Side chain swaps in a minibinder against an HTH asnC-type domain-containing protein

The target is an HTH asnC-type domain-containing protein.

Target sequence: MGLSEAAVRQRVQKLLDQGVMQIVAVTDPLTVGFRRQAMVGINVEGDLDPVADALTAMAECEYVVMTAGSFDLMVEIVCEDDDHLLDVINKRIRTLPGVRSTESFVYLKLKKQTYMWGTR

Starting binder sequence: GPEVQYPPRETLSSAEYNSKLARARKMAEEGENAKLFEDGDKTMLFHRFPISGGYMVDINLFKDNVLEDYMYESDEDAEEEDLAFALELFEEFQ

All structures and outcomes here are computed predictions, untested by experiment.

1. Do P to L at position 7 and H to F at position 47 make this a weaker binder? No, predicted binding is about unchanged. Both swaps lie on strands. Binder L7 reaches target F71, where proline has no steady contact, and binder F47 turns a light touch into packing against target T67. The pose shifts without clear benefit, so the starting design remains the baseline.

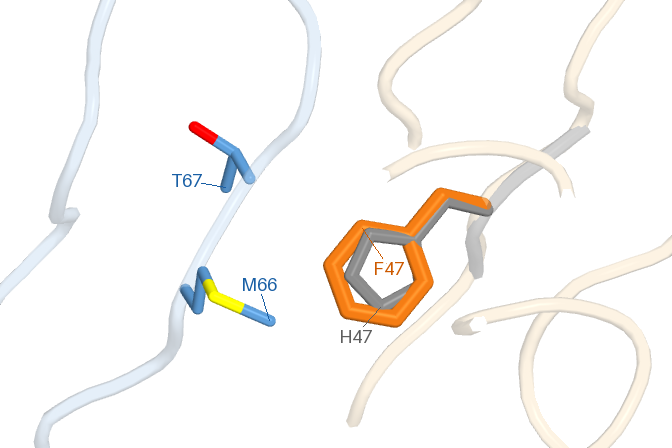
H to F at position 47 near target M66 and T67, with the old binder overlaid on the new pose, the old side chain gray, the new orange and target residues blue. Throughout, dashed lines are the polar contacts of just the one model drawn; the text follows the consensus of the predictions, so the two can differ.

2. P to M at position 7 and L to Y at position 67: keep or toss? Toss; predicted binding worsens greatly. Of these strand residues, only binder L67 has a steady contact in the baseline, against target G69. Tyrosine may be too bulky there, but the candidate cannot be placed reliably, and neither swap is tested alone.

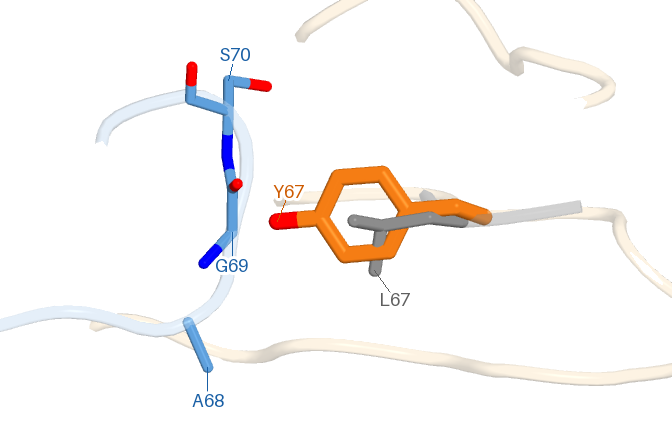
L to Y at position 67, overlaid on the earlier pose beside target A68, G69 and S70.

3. Are K to E at position 20, E to Q at position 73 and F to L at position 85 likely to strengthen binding? No, they are predicted to weaken it severely. In the baseline, binder K20 on the first helix forms a salt bridge with target D72 and a hydrogen bond to the target G69 backbone. Binder E73, on a strand, lies against target Y107, while binder F85, on the second helix, has no steady contact. Charge reversal at position 20 is a plausible cause, though no dependable pose emerges to confirm it.

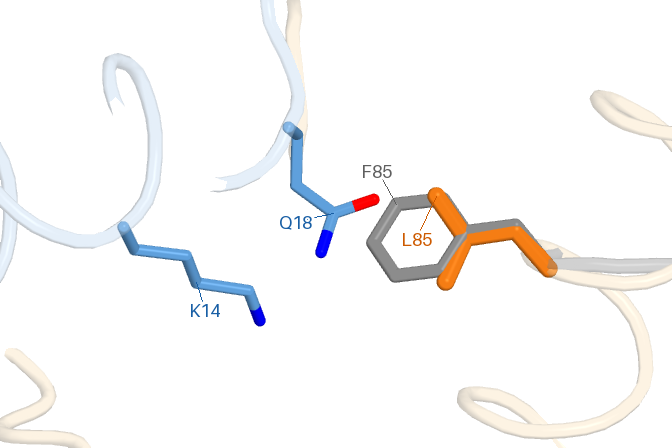
F to L at position 85, overlaid on the earlier pose with target K14 and Q18.

4. Is the candidate with R to L at position 23 and P to V at position 50 an improvement? No, it is a predicted step backward. On the first helix, binder L23 retains arginine's packing against target M66 and A68, but loses the salt bridge to target D72 and the hydrogen bond to the target T67 backbone. Those losses probably matter, although binder I51 also leaves target Y107. Strand position 50 only grazes target Y63 with either residue.

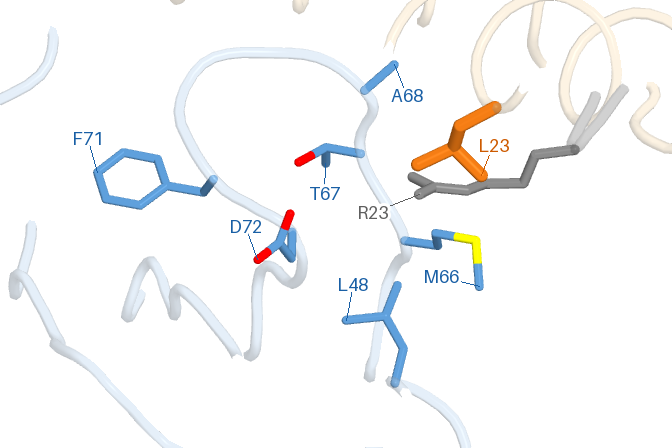
R to L at position 23 among target M66, T67, A68 and D72.

5. Is binding impaired by N to V at position 60? Not at all; it is predicted to improve. On the binder's fourth strand, asparagine only brushes target A68 and G69, whereas valine nestles against them. A compact, nonpolar side chain that favors strands seems to suit these small loop residues. The pose shifts, bringing binder H47 against target T67, and this candidate becomes the baseline.

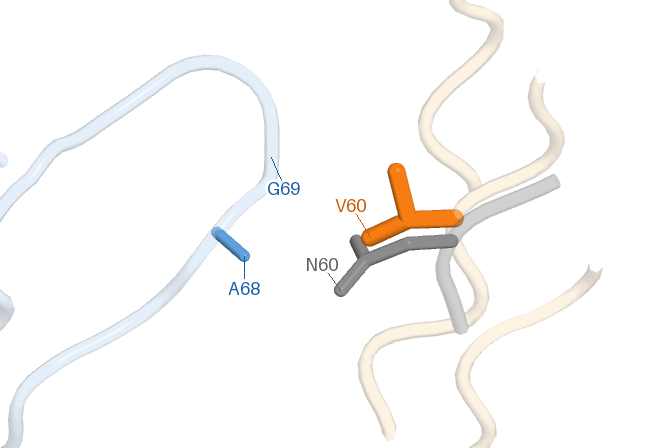
N to V at position 60 beside target A68 and G69.

6. Is D to N at position 69 worth pursuing? Not for binding, which is predicted to stay about the same. On the binder's fifth strand, both residues hydrogen bond to the backbone and side chain of target S70, suggesting that the negative charge is dispensable. Packing against that serine fades, as does the contact of binder H47 with target T67, while binder M71 gains target F105. The baseline keeps aspartate.

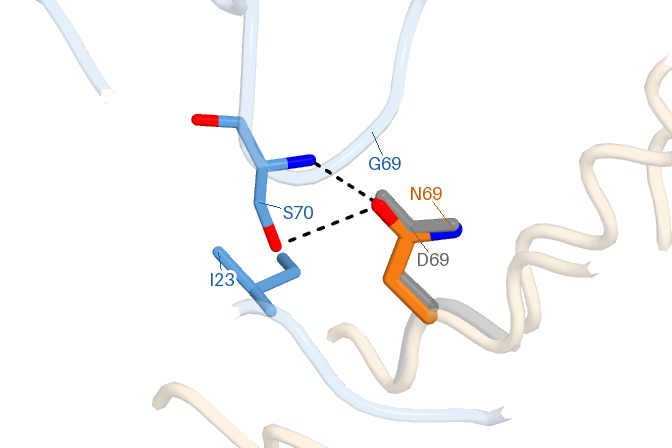
D to N at position 69 near target G69 and S70, with the old binder overlaid on the new pose.

7. Do K to T at position 20, G to T at position 53 and L to G at position 67 make this a weaker binder? Yes, far weaker in the prediction. Threonine at binder position 20 cannot form lysine's salt bridge to target D72, and glycine lacks the side chain that rests on target G69. Binder G53, in a loop, has no steady contact to lose. With no trustworthy pose, each swap's share is unknown.

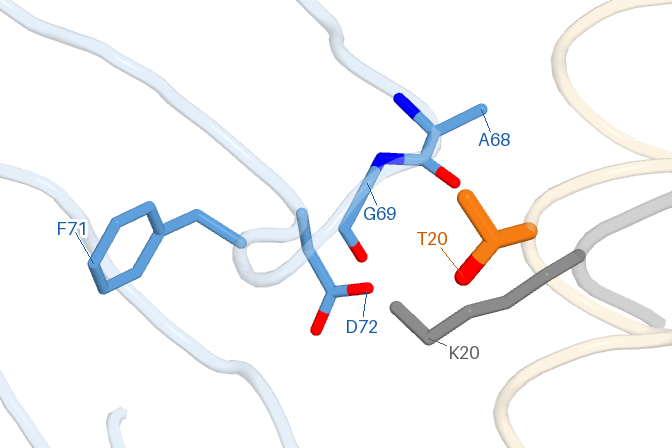
K to T at position 20, overlaid on the earlier pose near target G69 and D72.

8. Q to L at position 5, S to T at position 52 and M to I at position 71: keep or toss? Keep; predicted binding improves, and all three strand swaps enter the baseline. Binder L5 finds a new contact with target V12, binder T52 preserves serine's hydrogen bonds to target E76, and binder I71 adds target F105 to methionine's partners, target F71 and M74. Binder R23 loses packing against target D72 but keeps its salt bridge. Extra nonpolar contact may help, though no single swap can be credited.

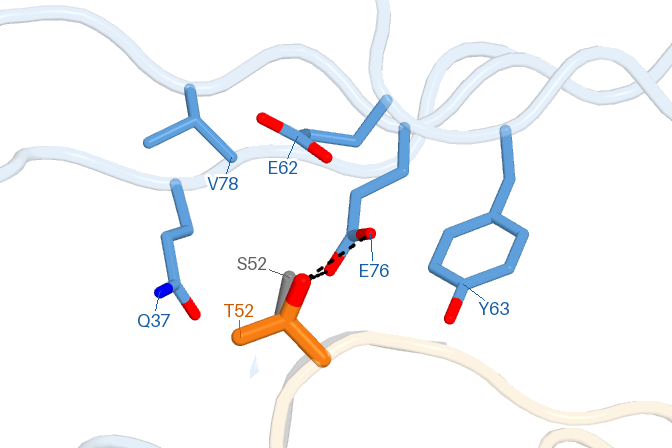
S to T at position 52 near target E62, Y63 and E76, with the old binder overlaid on the new pose.

9. Is R to A at position 23 likely to strengthen binding? No, a large loss is predicted. Alanine on this helix merely skims target A68, giving up arginine's packing, its hydrogen bond to target T67 and its salt bridge to target D72. Binder V60 also loses target A68. Given the milder setback in the leucine candidate, both arginine's long stem and its charged tip appear useful.

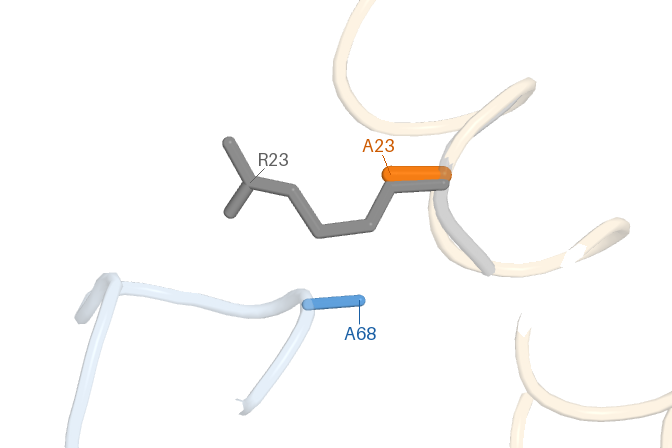
R to A at position 23 beside target A68, with the old binder overlaid on the new pose.

10. Is the candidate with E to Q at position 10, A to V at position 24 and L to R at position 67 an improvement? No, it is predicted to be a long step backward. On the strands, binder Q10 loses a faint touch on target S70, while binder R67 keeps packing against target G69 and adds a hydrogen bond to its backbone. Binder K20 loses its own bond there, so the two may compete. Helix position 24 still just grazes target A68, and the blame cannot be assigned.

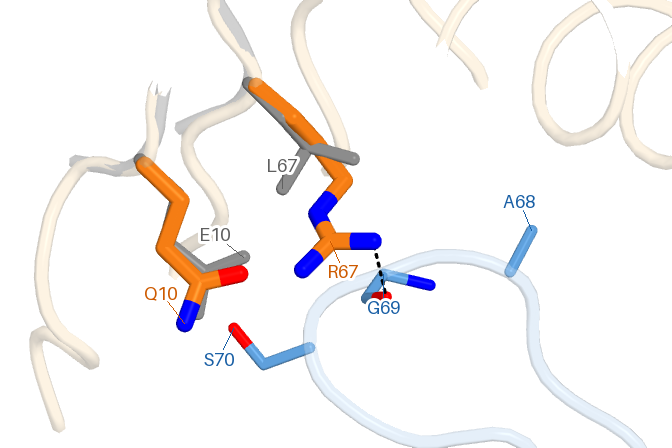
L to R at position 67 and E to Q at position 10 near target A68, G69 and S70, with the old binder overlaid on the new pose.

11. Is binding impaired by F to A at position 49 and E to Q at position 92? Yes, heavily, according to the prediction. Removing the ring from the binder's third strand ends its contact with target V65, and in the shifted pose binder K20 loses its salt bridge to target D72. Helix position 92 has no steady contact either way, making the missing ring the likelier cause.

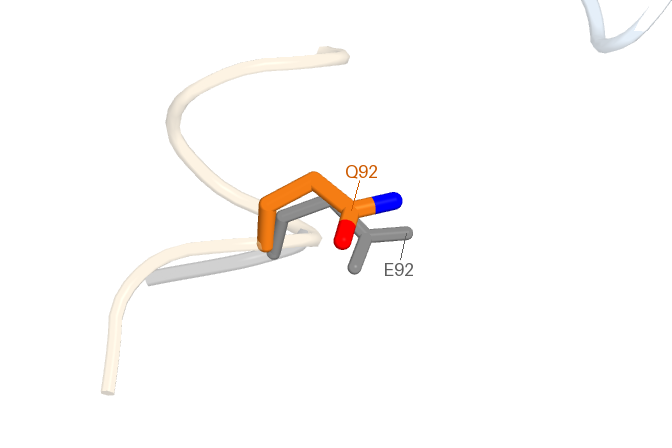
E to Q at position 92, with the old binder overlaid on the new pose and no target residue near enough to draw.

12. Is the candidate with E to N at position 3 and F to V at position 62 worth pursuing? No, it is expected to bind worse. Binder loop position 3 has no lasting contact before or after, and strand position 62 loses only a glancing touch on target A68. The pose shifts, but the contacts do not explain the decline.

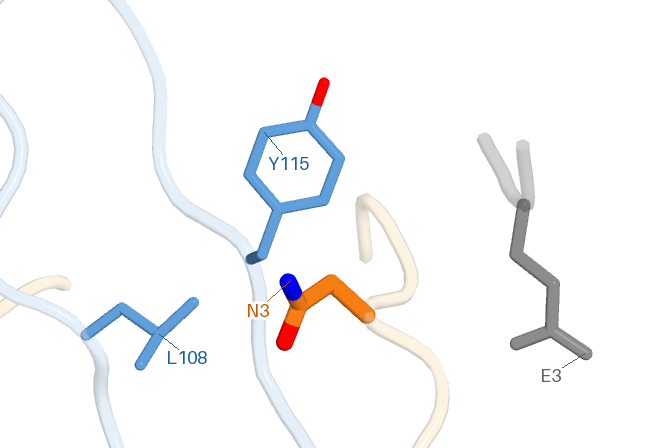
E to N at position 3 with target L108 and Y115, the old binder overlaid on the new pose.

13. Do P to G at position 2, V to S at position 4 and V to I at position 60 make this a weaker binder? Yes, modelled binding is much weaker. Neither loop position, 2 or 4, engages the target steadily, and binder I60 meets target A68 and G69 as valine does. However, binder K20 loses its salt bridge to target D72. Added bulk or a looser chain end could be responsible.

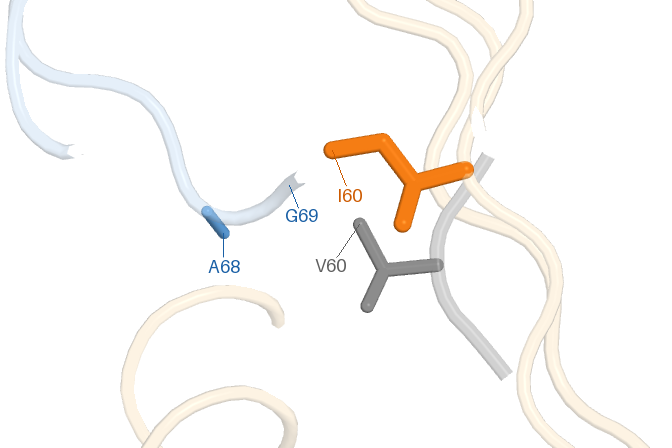
V to I at position 60 beside target A68 and G69.

14. P to A at position 8 and E to A at position 29: keep or toss? Keep; computed binding improves, and both swaps join the baseline. Binder position 8 still only brushes target S70, and position 29 still has no steady partner, so contacts do not explain the gain. Removing proline from a strand or adding alanine to a helix might favor the binder's own fold.

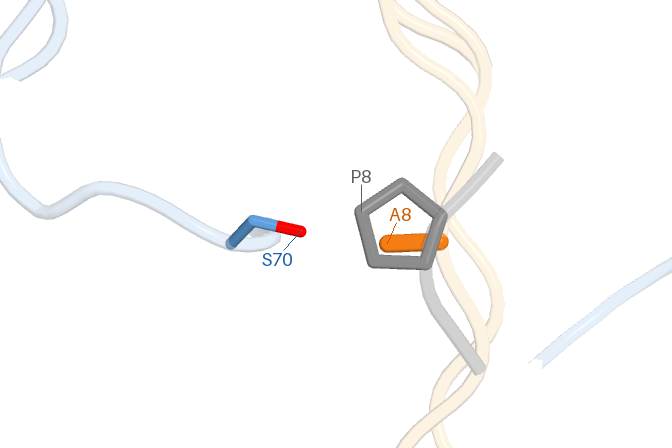
P to A at position 8 beside target S70, with the old binder overlaid on the new pose.

15. Are E to K at position 32 and T to I at position 43 likely to strengthen binding? No, they are predicted to be roughly neutral. These binder positions, in a loop and a strand respectively, make no steady target contact before or after. A shifted pose brings binder M56 against target Y107 without clear benefit, and the baseline stands.

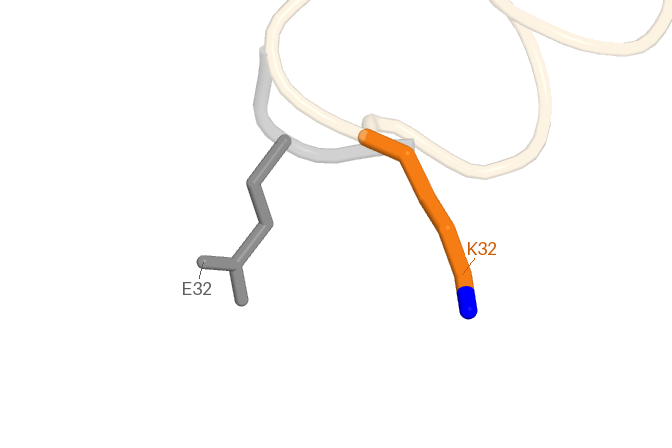
E to K at position 32, with the old binder overlaid on the new pose and no target residue near enough to draw.

16. Is the candidate with P to A at position 7, A to L at position 8 and L to G at position 45 an improvement? No, predicted binding falls sharply. Among these strand swaps, binder A7 and L8 add only faint touches on target V12 and V8 respectively, while binder G45 loses one on target A68. Binder I51 gains target Y63, but binder K20, H47 and V60 lose their holds on target D72, T67 and A68. Glycine may loosen the sheet, though its effect is not isolated.

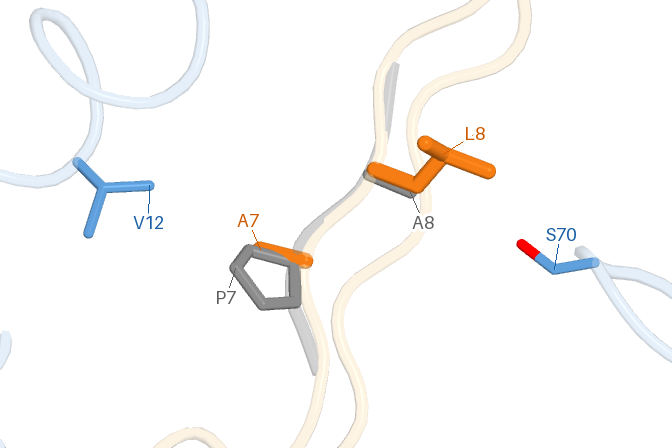
P to A at position 7 and A to L at position 8 near target V12 and S70, with the old binder overlaid on the new pose.

The best design is candidate 14, which also carries the swaps of candidates 5 and 8. It is predicted to bind far better than the start, with a confidently modelled interface.

Final binder sequence: GPEVLYPARETLSSAEYNSKLARARKMAAEGENAKLFEDGDKTMLFHRFPITGGYMVDIVLFKDNVLEDYIYESDEDAEEEDLAFALELFEEFQ

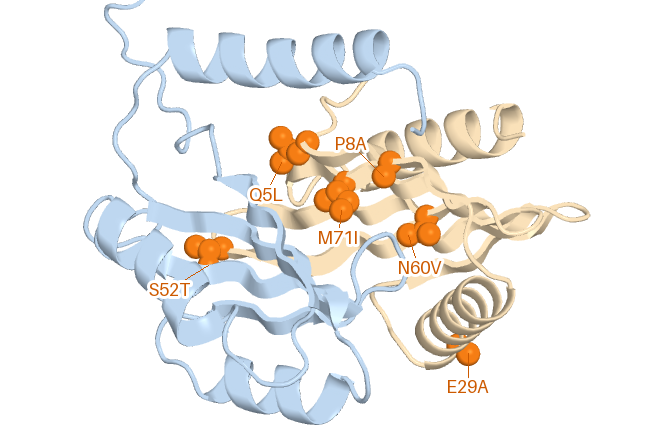
The final complex, with the target pale blue, the binder pale orange and side chains that differ from the start as orange spheres.

The predictions favor a binder that grips the target loop from T67 to D72. Long, positive side chains at binder positions 20 and 23 pair with target D72 and hydrogen bond to the loop's backbone. Nonpolar binder V60 and L67 cover the target's A68 and G69 stretch, while aspartate or asparagine at binder position 69 bonds to target S70.

Around this, the favored contacts are mostly hydrophobic: binder F49 on target V65, binder I51 on target Y107, and binder I71 on target F71 and M74. Serine or threonine at binder position 52 supplies a hydroxyl for target E76. Binder Y6, M27 and M56 also pack into the final interface, but no swap tests them.

The clearest thing to avoid is trimming binder R23. Candidates with several swaps also argue, less directly, against replacing binder K20 or L67, removing the ring at position 49, or putting glycine into the strands. New contacts alone do not ensure better predicted binding, especially when the hold on the target loop slips.